User: The target is a ketopantoate reductase family protein from Bacteroidaceae.

Target sequence: MKILIYGAGVVGCTYGWQLSKAGCDVTVLVRNGQKEFVQKNGIHIICSDFREKVRKDTDIIFKPTVIDELSSNNDFEYIIVSTNKLQLSTILPSLSKSAGKANVVFFQNNWDVFTEIDKYLKPEQYFLLSPLWSEVEKKIKAYIVPFQV

Starting binder: GKVSITIDAEVDADGRARLEVEANDPDLKADLEALFARIISRGRHDRAVEHSKRLKEILERHGVSEALQDDALNVVSAFMFARHIAEKASR

A model of the two together, with the target as the first chain:
């Protein structure tokens, strides 16, 4: 499964790392000018328990494929977007032109963003989910088998 | 008086899916059961956004609080995506 992480934010890269461990082919889109640095150094992933403020870290270097430009003829199956609501309207014009045939998965904590996304993407091209990690995990585990981490 | 909704959603490793609702308002329960029946139908897997919009519309029409709307949408959207992924993996 070929997956693009749209941006090198902490949440997105954490999902990318988990998906890579699950066997997915993960690429990370970074800002122009960051490609060579990230290719050379990788991405540090620190897993910590937020509820206890005690870091139980796996300090690892995640080295996905890195790009700084997305072409509309890409072969990604999913593009994962975990920006906040304010940043979403900024990236949507560019994202809609470059997503190609990929399904776009938005992680948002606000369900009224349909209106903004619909200006750029058709309903069948995207999913809108809440962040699954810390706040909804117990509900999901009770009813849905989670991805292994 | 106060509206209550309980959603029971499960997708197993074999792709079996269950999506059920209890509600203390029978009209709300009926509308939600009709929607959940459509969501369970295999021919509607690529319509997750439309189902989420319909869910929000139903909840708003019945005067459900925004917090409870968010909780319901969180669960049902995760269910639809998990089933989509499970079905893709079984091909």
């Amino acid at each position: 499964m070929k997956i693009l992480i749209y941006g090198a934010g902490v949440v997105g890269c954490t999902y990318g790392w988990q998906l890579s461990k699950a066997g997915c082919d993960v690429t990370v889109l970074v800002r122009n000018g960051q490609k060579e640095f990230v290719q050379k150094n990788g991405i540090h992933i620190i897993c910590s328990d937020f509820r206890e403020k005690v870091r139980k870290d796996t300090d690892i270097i995640f080295k996905p494929t890195v790009i700084d430009e997305l072409s509309s003829n890409n072969d990604f199956e999913y593009i994962i977007v975990s920006t906040n609501k304010l940043q979403l309207s900024t990236i949507l014009p560019s994202l809609s032109k470059s997503a190609g045939k990929a399904n776009v998965v938005f992680f948002q904590n606000n369900w009224d963003v349909f209106t903004e996304i619909d200006k750029y993407l058709k309903p069948e091209q995207y999913f809108l989910l809440s962040p699954l990690w810390s706040e909804v995990e117990k509900k999901i585990k009770a009813y849905i088998v989670p991805f292994q981490v | 008086g106060k509206v209550s909704i309980t959603i029971d959603a499960e997708v197993d490793a074999d792709g079996r899916a269950r999506l059920e609702v209890e509600a203390n308002d029978p009209d709300l329960k009926a509308d939600l059961e009709a929607l959940f029946a459509r969501i369970i139908s295999r021919g509607r897997h690529d319509r997750a956004v439309e189902h989420s919009k319909r869910l929000k519309e139903i909840l708003e029409r019945h005067g459900v609080s925004e917090a409870l709307q968010d909780d319901a949408l969180n669960v049902v959207s995760a269910f639809m995506f998990a089933r989509h992924i499970a079905e893709k993996a079984s091909r």

All structures and effects on binding here are computed predictions, not measurements.

Is predicted binding gained or reduced with D8→A/E10→N/K53→L/A82→L in the binder?

Expert: Greatly reduced, so the starting binder remains the current lead. Of the mutated residues, only K53 in helix 2 has steady contacts, resting against target F114 and forming a salt bridge with target D118. Leucine cannot keep that charge pair, which may contribute, but four mutations arrive together and the variant cannot be placed reliably.

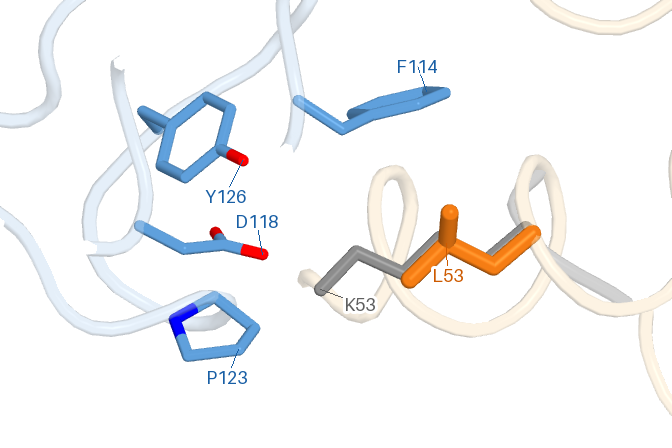
K53→L is overlaid on the earlier pose near target F114 and D118, with the old side chain gray, the new one orange and target residues blue. Throughout, dashed lines are the polar contacts of just the one model drawn; the text follows the consensus of the predictions, so the two can differ.

User: Tell me if A9→G/A48→R/V49→D/V75→I compromises binding.

Expert: Yes, predicted binding is severely compromised. In the current lead, helix 2 sets A48 against target F127 and V49 against target F114, P123 and Y126. The variant has no dependable pose, but two new charges probably suit this largely nonpolar patch poorly.

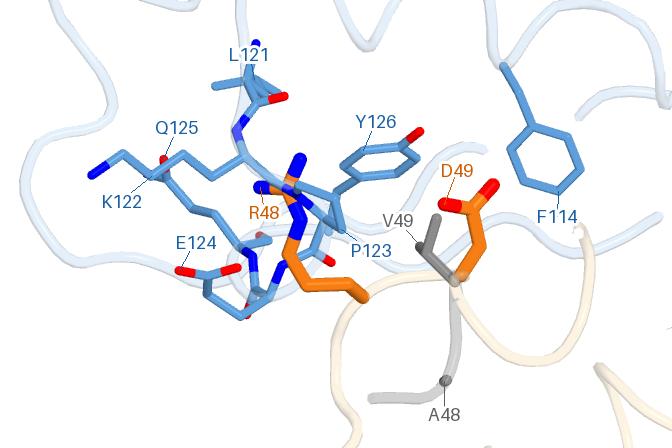
V49→D and A48→R are overlaid on the earlier pose near target F114, P123 and Y126.

User: Is the F81→V variant going to bind the target worse?

Expert: Yes, far worse in the prediction. From helix 3, F81 reaches target V105, F127 and L129, all on strands. Valine loses V105, and the binder shifts, giving up contacts from S52 to target F114 and from D70 and N74 to target W111. A small hydrophobic side chain apparently cannot stand in for the ring.

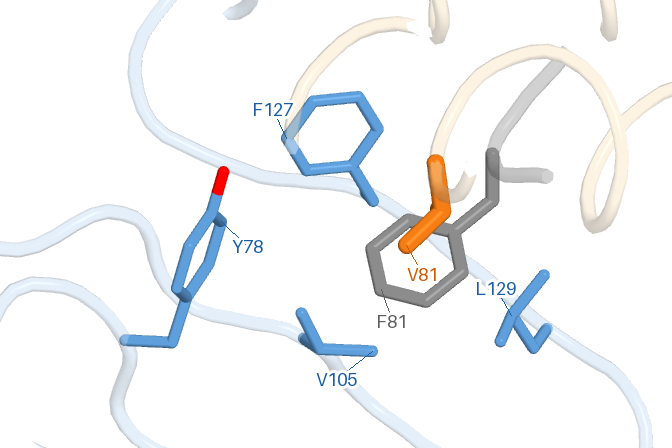
F81→V is shown with target Y78, V105, F127 and L129.

User: Does L73→Y raise or lower predicted binding?

Expert: It lowers it sharply. L73 in helix 3 lies against target W111. Tyrosine keeps that contact, reaches target L128 and hydrogen bonds to its backbone. But the binder moves: its L55 and K56 meet W111, while D70, N74 and S77 lose their interactions with it. The larger ring seems to disturb the fit around this tryptophan.

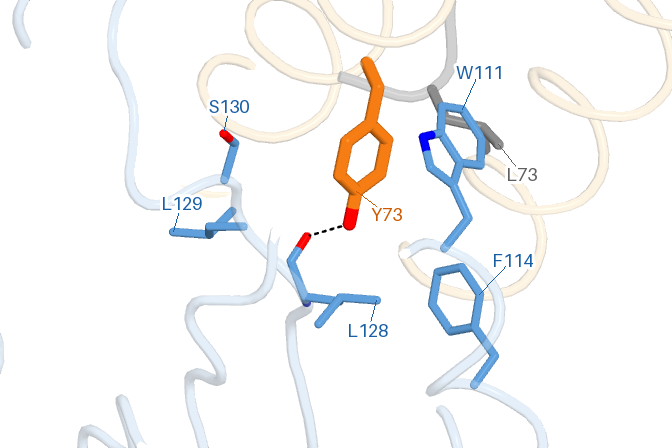
L73→Y is shown with target W111, F114 and L128.

User: Tell me if V49→Q weakens binding.

Expert: Yes, binding is predicted to be much weaker. No reliable pose emerges to show what replaces valine's contacts with target F114, P123 and Y126. This lone mutation suggests that the site prefers a compact nonpolar side chain, consistent with the earlier design carrying aspartate here.

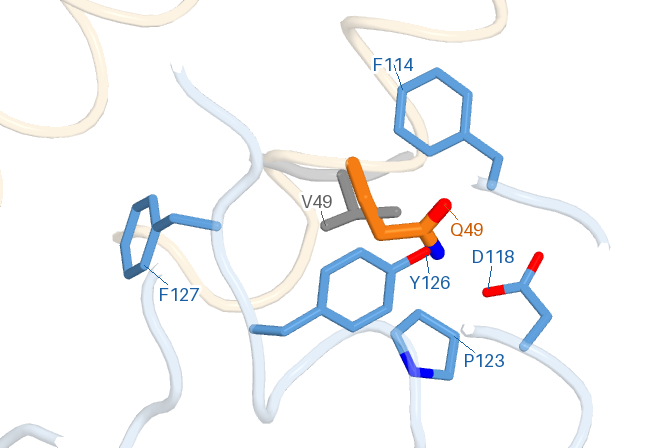
V49→Q is shown with target F114, P123 and Y126.

User: Will the D46→N variant bind worse?

Expert: No, it is predicted to bind better, and it becomes the current lead. D46, in a binder loop, only grazes target E124. In an adjusted pose, asparagine hydrogen bonds to the backbone of target E124 and Y126 and nestles against E124 and F127. The likely advantage is that its amide can donate hydrogen bonds, which aspartate cannot, and brings no negative charge near the glutamate.

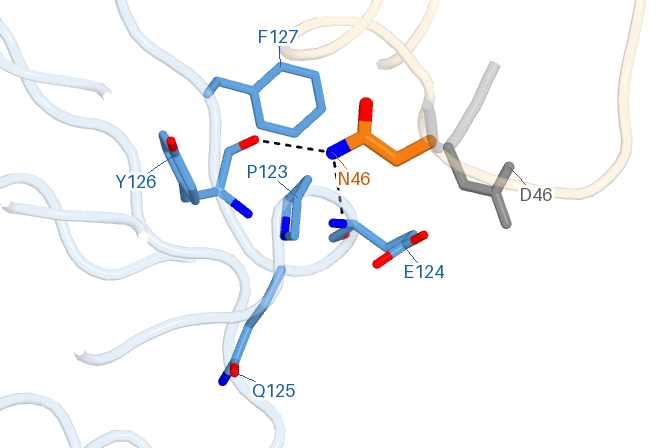
D46→N is shown with target E124, Y126 and F127.

User: Is binding gained or reduced with N46→D/D71→F/F81→H/A82→L?

Expert: Predicted binding is heavily reduced. The design gives up the newly acquired amide at 46 and puts a more polar ring at 81, where phenylalanine now touches target Y78, V105, F127 and L129. Both are plausible causes, though there is no trustworthy pose to inspect.

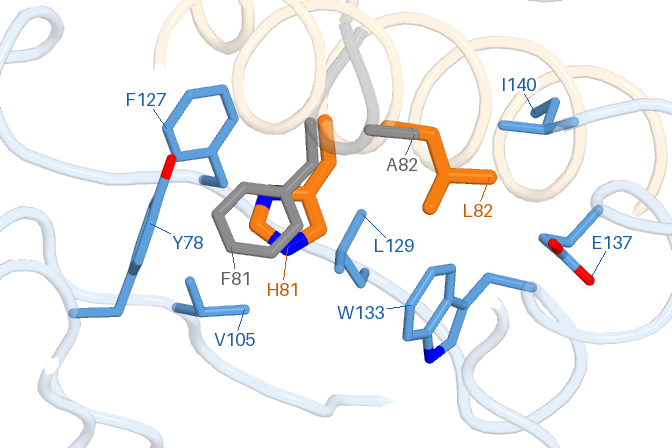
F81→H and A82→L are shown with target Y78, V105, F127 and L129.

User: Tell me if A9→E/N46→H/L68→I/F81→L compromises binding.

Expert: Yes, the computed loss is large. Histidine at 46 keeps none of asparagine's contacts, and leucine at 81 holds target V105, F127 and L129 but misses Y78. The binder shifts, and its S77 gains a hydrogen bond to the backbone of target L128, apparently too little to compensate. Binder E9 and I68 make no lasting contact.

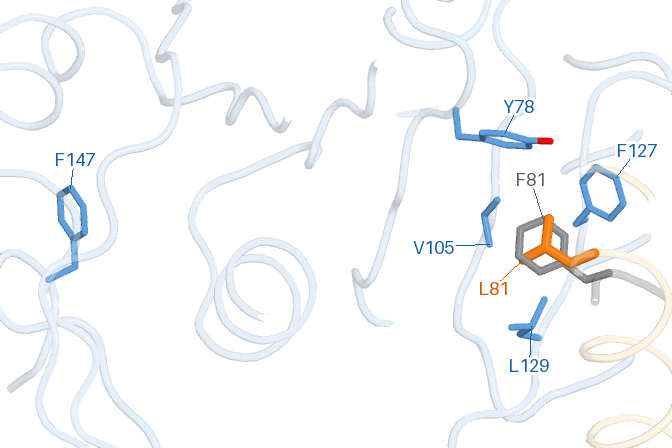
F81→L is shown with target Y78, V105, F127 and L129.

User: Is the V11→E/N46→M/A67→Y/F81→L variant going to bind worse?

Expert: Yes, it is expected to bind far worse. Methionine at 46 loses the hydrogen bonds to the target backbone, and leucine at 81 reaches only target V105 and F127. Binder positions 11 and 67 stay off the interface, so suspicion again falls on 46 and 81, whose effects cannot be separated here.

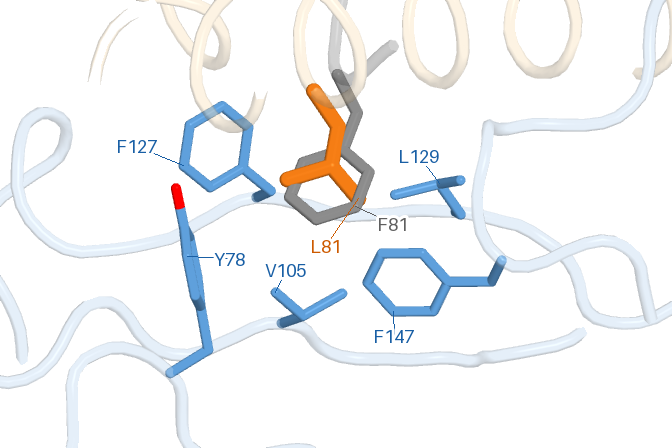
F81→L is shown among target Y78, V105, F127, L129 and F147.

User: Does binding rise or fall with I5→E/I7→Y/L68→W/D70→L?

Expert: It falls in the prediction. Binder positions 5, 7 and 68 have no steady target contact before or after. D70 skims target W111, and leucine likewise only skims N109 and W111. The pose shifts and binder K56 gains a salt bridge with target D112, so the contacts do not explain the decline.

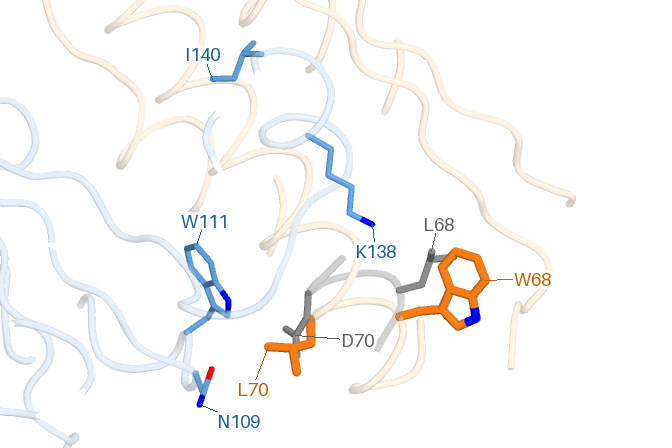
D70→L and L68→W are shown with target N109, W111, K138 and I140.

User: Tell me if A9→M/A78→G/F81→I/A82→P harms binding.

Expert: Yes, modelled binding drops steeply. The design removes the F81 ring and the methyl group that binder A78 rests on target I144. Glycine and proline may also destabilize helix 3. The variant's placement is too uncertain to distinguish these explanations.

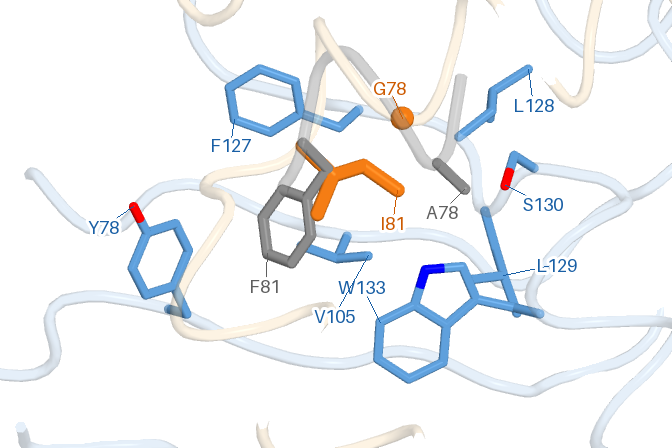
F81→I and A78→G are shown with target Y78, V105, F127 and L129.

User: Will N46→H/S52→Q/K56→Y/L73→M bind the target worse?

Expert: Yes, much worse by prediction. In the shifted binder, Q52 keeps target F114 and adds a hydrogen bond to the L128 backbone, Y56 gains target W111, and M73 retains it. However, H46 has no steady contact and N74 loses its hydrogen bond to W111. Every design replacing N46 so far fares badly, though always alongside other mutations.

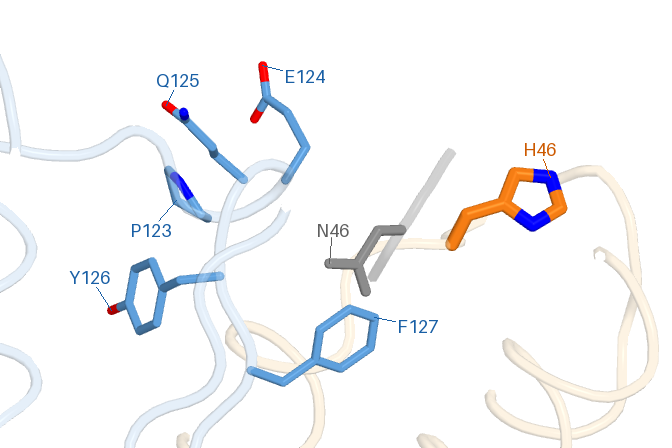
N46→H is shown with target E124, Y126 and F127.

User: Is binding gained or reduced with D70→H/N74→A/I85→V/R91→Q?

Expert: Predicted binding is gained, and these four mutations join N46 in the current lead. Where D70 only brushes target W111, histidine hydrogen bonds to both W111 and S130. It may take over from binder N74, whose hydrogen bond to W111 disappears with alanine. V85 keeps target Y78 and adds F147, while position 91 stays out of contact. Binder K56 also gains W111, and K88 loses its salt bridge with target E77. No single mutation can be given the credit.

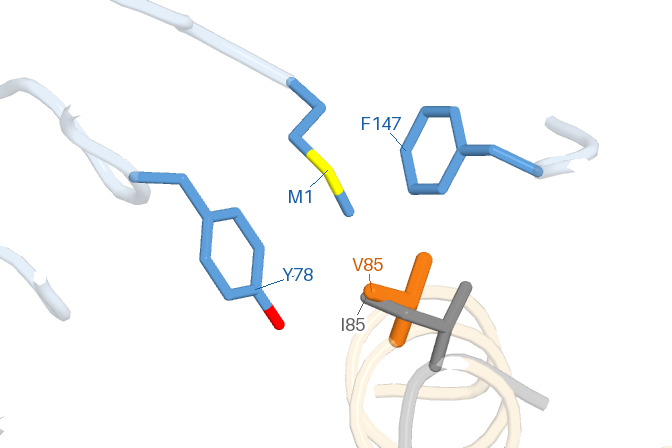
I85→V is shown with target M1, Y78 and F147.

User: Tell me if A9→V compromises binding.

Expert: No, predicted binding is about the same, and the current lead stays. A9 in strand 1 shares a backbone hydrogen bond with target Y143. With valine the pose shifts and that bond goes, as does the contact between binder V75 and target I140, suggesting that neither contributes much.

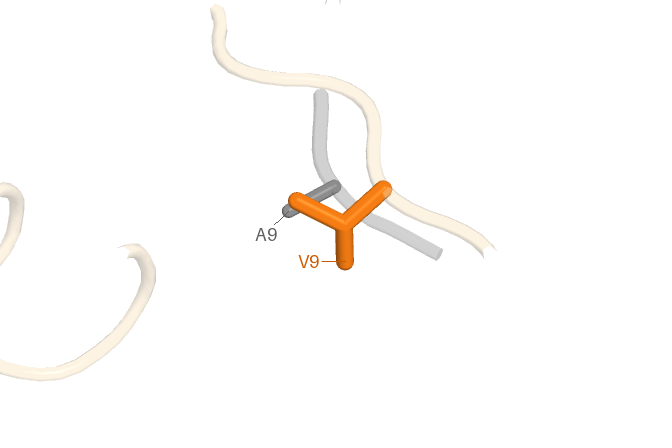
A9→V is shown with no target residue near enough to draw.

User: Is the A13→S variant going to bind worse?

Expert: No, about equally in the prediction, and it is not carried forward. Neither residue at this binder loop position steadily touches the target, so the added hydroxyl appears to have no partner there.

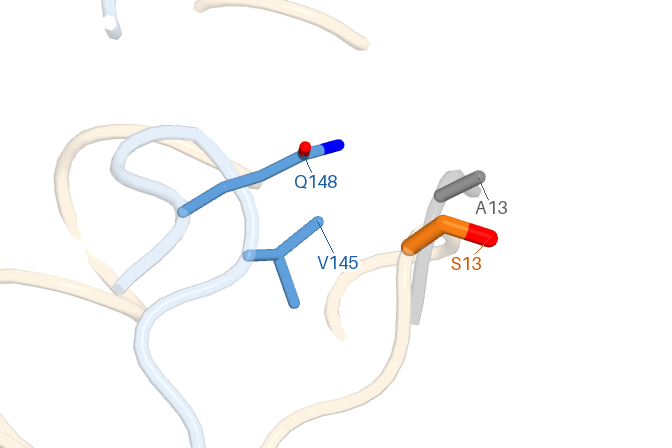
A13→S is shown with target V145 and Q148.

User: Does A78→K raise or lower binding?

Expert: Neither; computed binding is essentially unchanged, and the current lead keeps alanine. The contact from this helix 3 position to target I144 gives way to glancing ones with L129 and W133. Lysine's flexibility may let its charge stay in solvent.

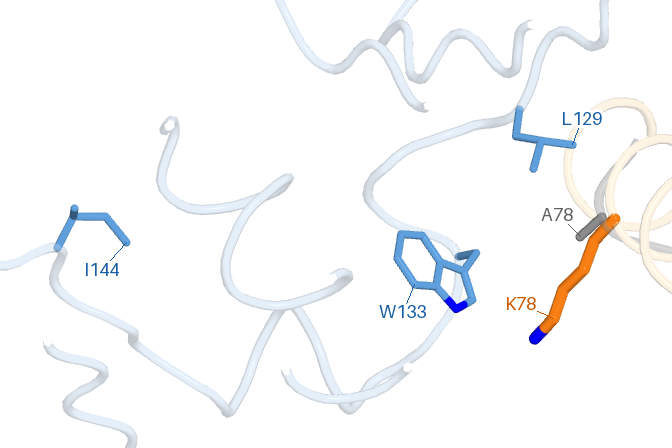
A78→K is shown with target L129, W133 and I144.

User: Tell me if S52→D/L68→F/M80→Q/H84→N weakens binding.

Expert: Yes, it is predicted to. Aspartate at 52 loosens serine's contact with target F114, and phenylalanine at 68 loses leucine's contact with target I140. N84 still hydrogen bonds to target Y78 and touches F127, but lacks histidine's packing against Y78. Position 80 grazes F127 either way, and binder K56 leaves target W111. A charge beside aromatic residues and reduced packing could both contribute.

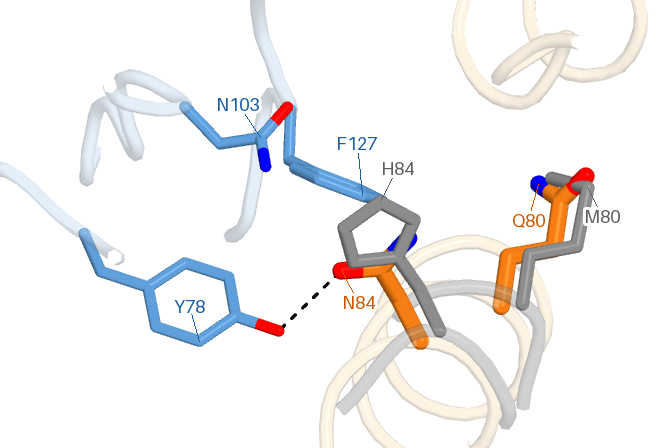
H84→N and M80→Q are shown with target Y78, N103 and F127.

User: Will the T6→K/I7→M/A78→E/A82→L variant bind worse?

Expert: No, it is expected to bind about equally, so the current lead stands. The pose shifts, and binder positions 6 and 7 lose their backbone hydrogen bonds to target K139 and K141. E78 trades target I144 for a faint touch on L129, and L82 has no steady contact. As with A9→V, the pairing of strand 1 with this target loop seems dispensable.

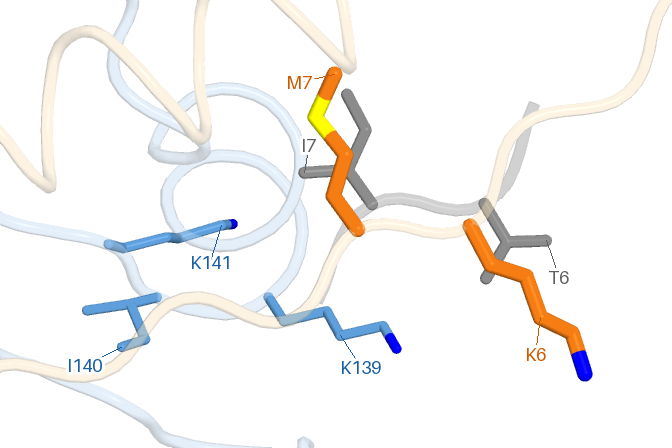
T6→K and I7→M are shown with target K139, I140 and K141.

User: Which design is best overall, and what does this target want from a binder?

Expert: The best carries D46→N/D70→H/N74→A/I85→V/R91→Q. It is predicted to bind far better than the starting binder, with a confidently modelled interface.

Final sequence: GKVSITIDAEVDADGRARLEVEANDPDLKADLEALFARIISRGRHNRAVEHSKRLKEILERHGVSEALQHDALAVVSAFMFARHVAEKASQ

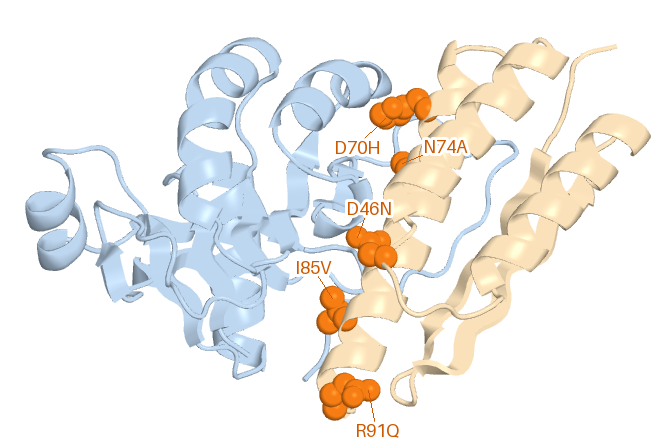
The final complex is shown with the target pale blue, the binder pale orange and the side chains that differ from the start as orange spheres.

The predictions favor a binder that covers the target's aromatic residues with two helices and a loop. Single mutations give the clearest guidance: phenylalanine at 81 to span target Y78, V105, F127 and L129; a compact nonpolar valine at 49 against target F114, P123 and Y126; leucine over tyrosine at 73 beside target W111; and asparagine at 46 to hydrogen bond with the backbone of target E124 and Y126.

With less certainty, because the evidence comes from combined mutations, they favor histidine at 70 for target W111 and S130, small uncharged residues at 48 and 52, and H84 and V85 against target Y78. Binder positions 6, 7, 9, 13 and 78 can accept some changes with little predicted effect, including either charge at 78.

The predictions argue against shrinking F81, putting polar or charged residues at 49, crowding position 73, or giving up the amide at 46, even when a design picks up new contacts elsewhere.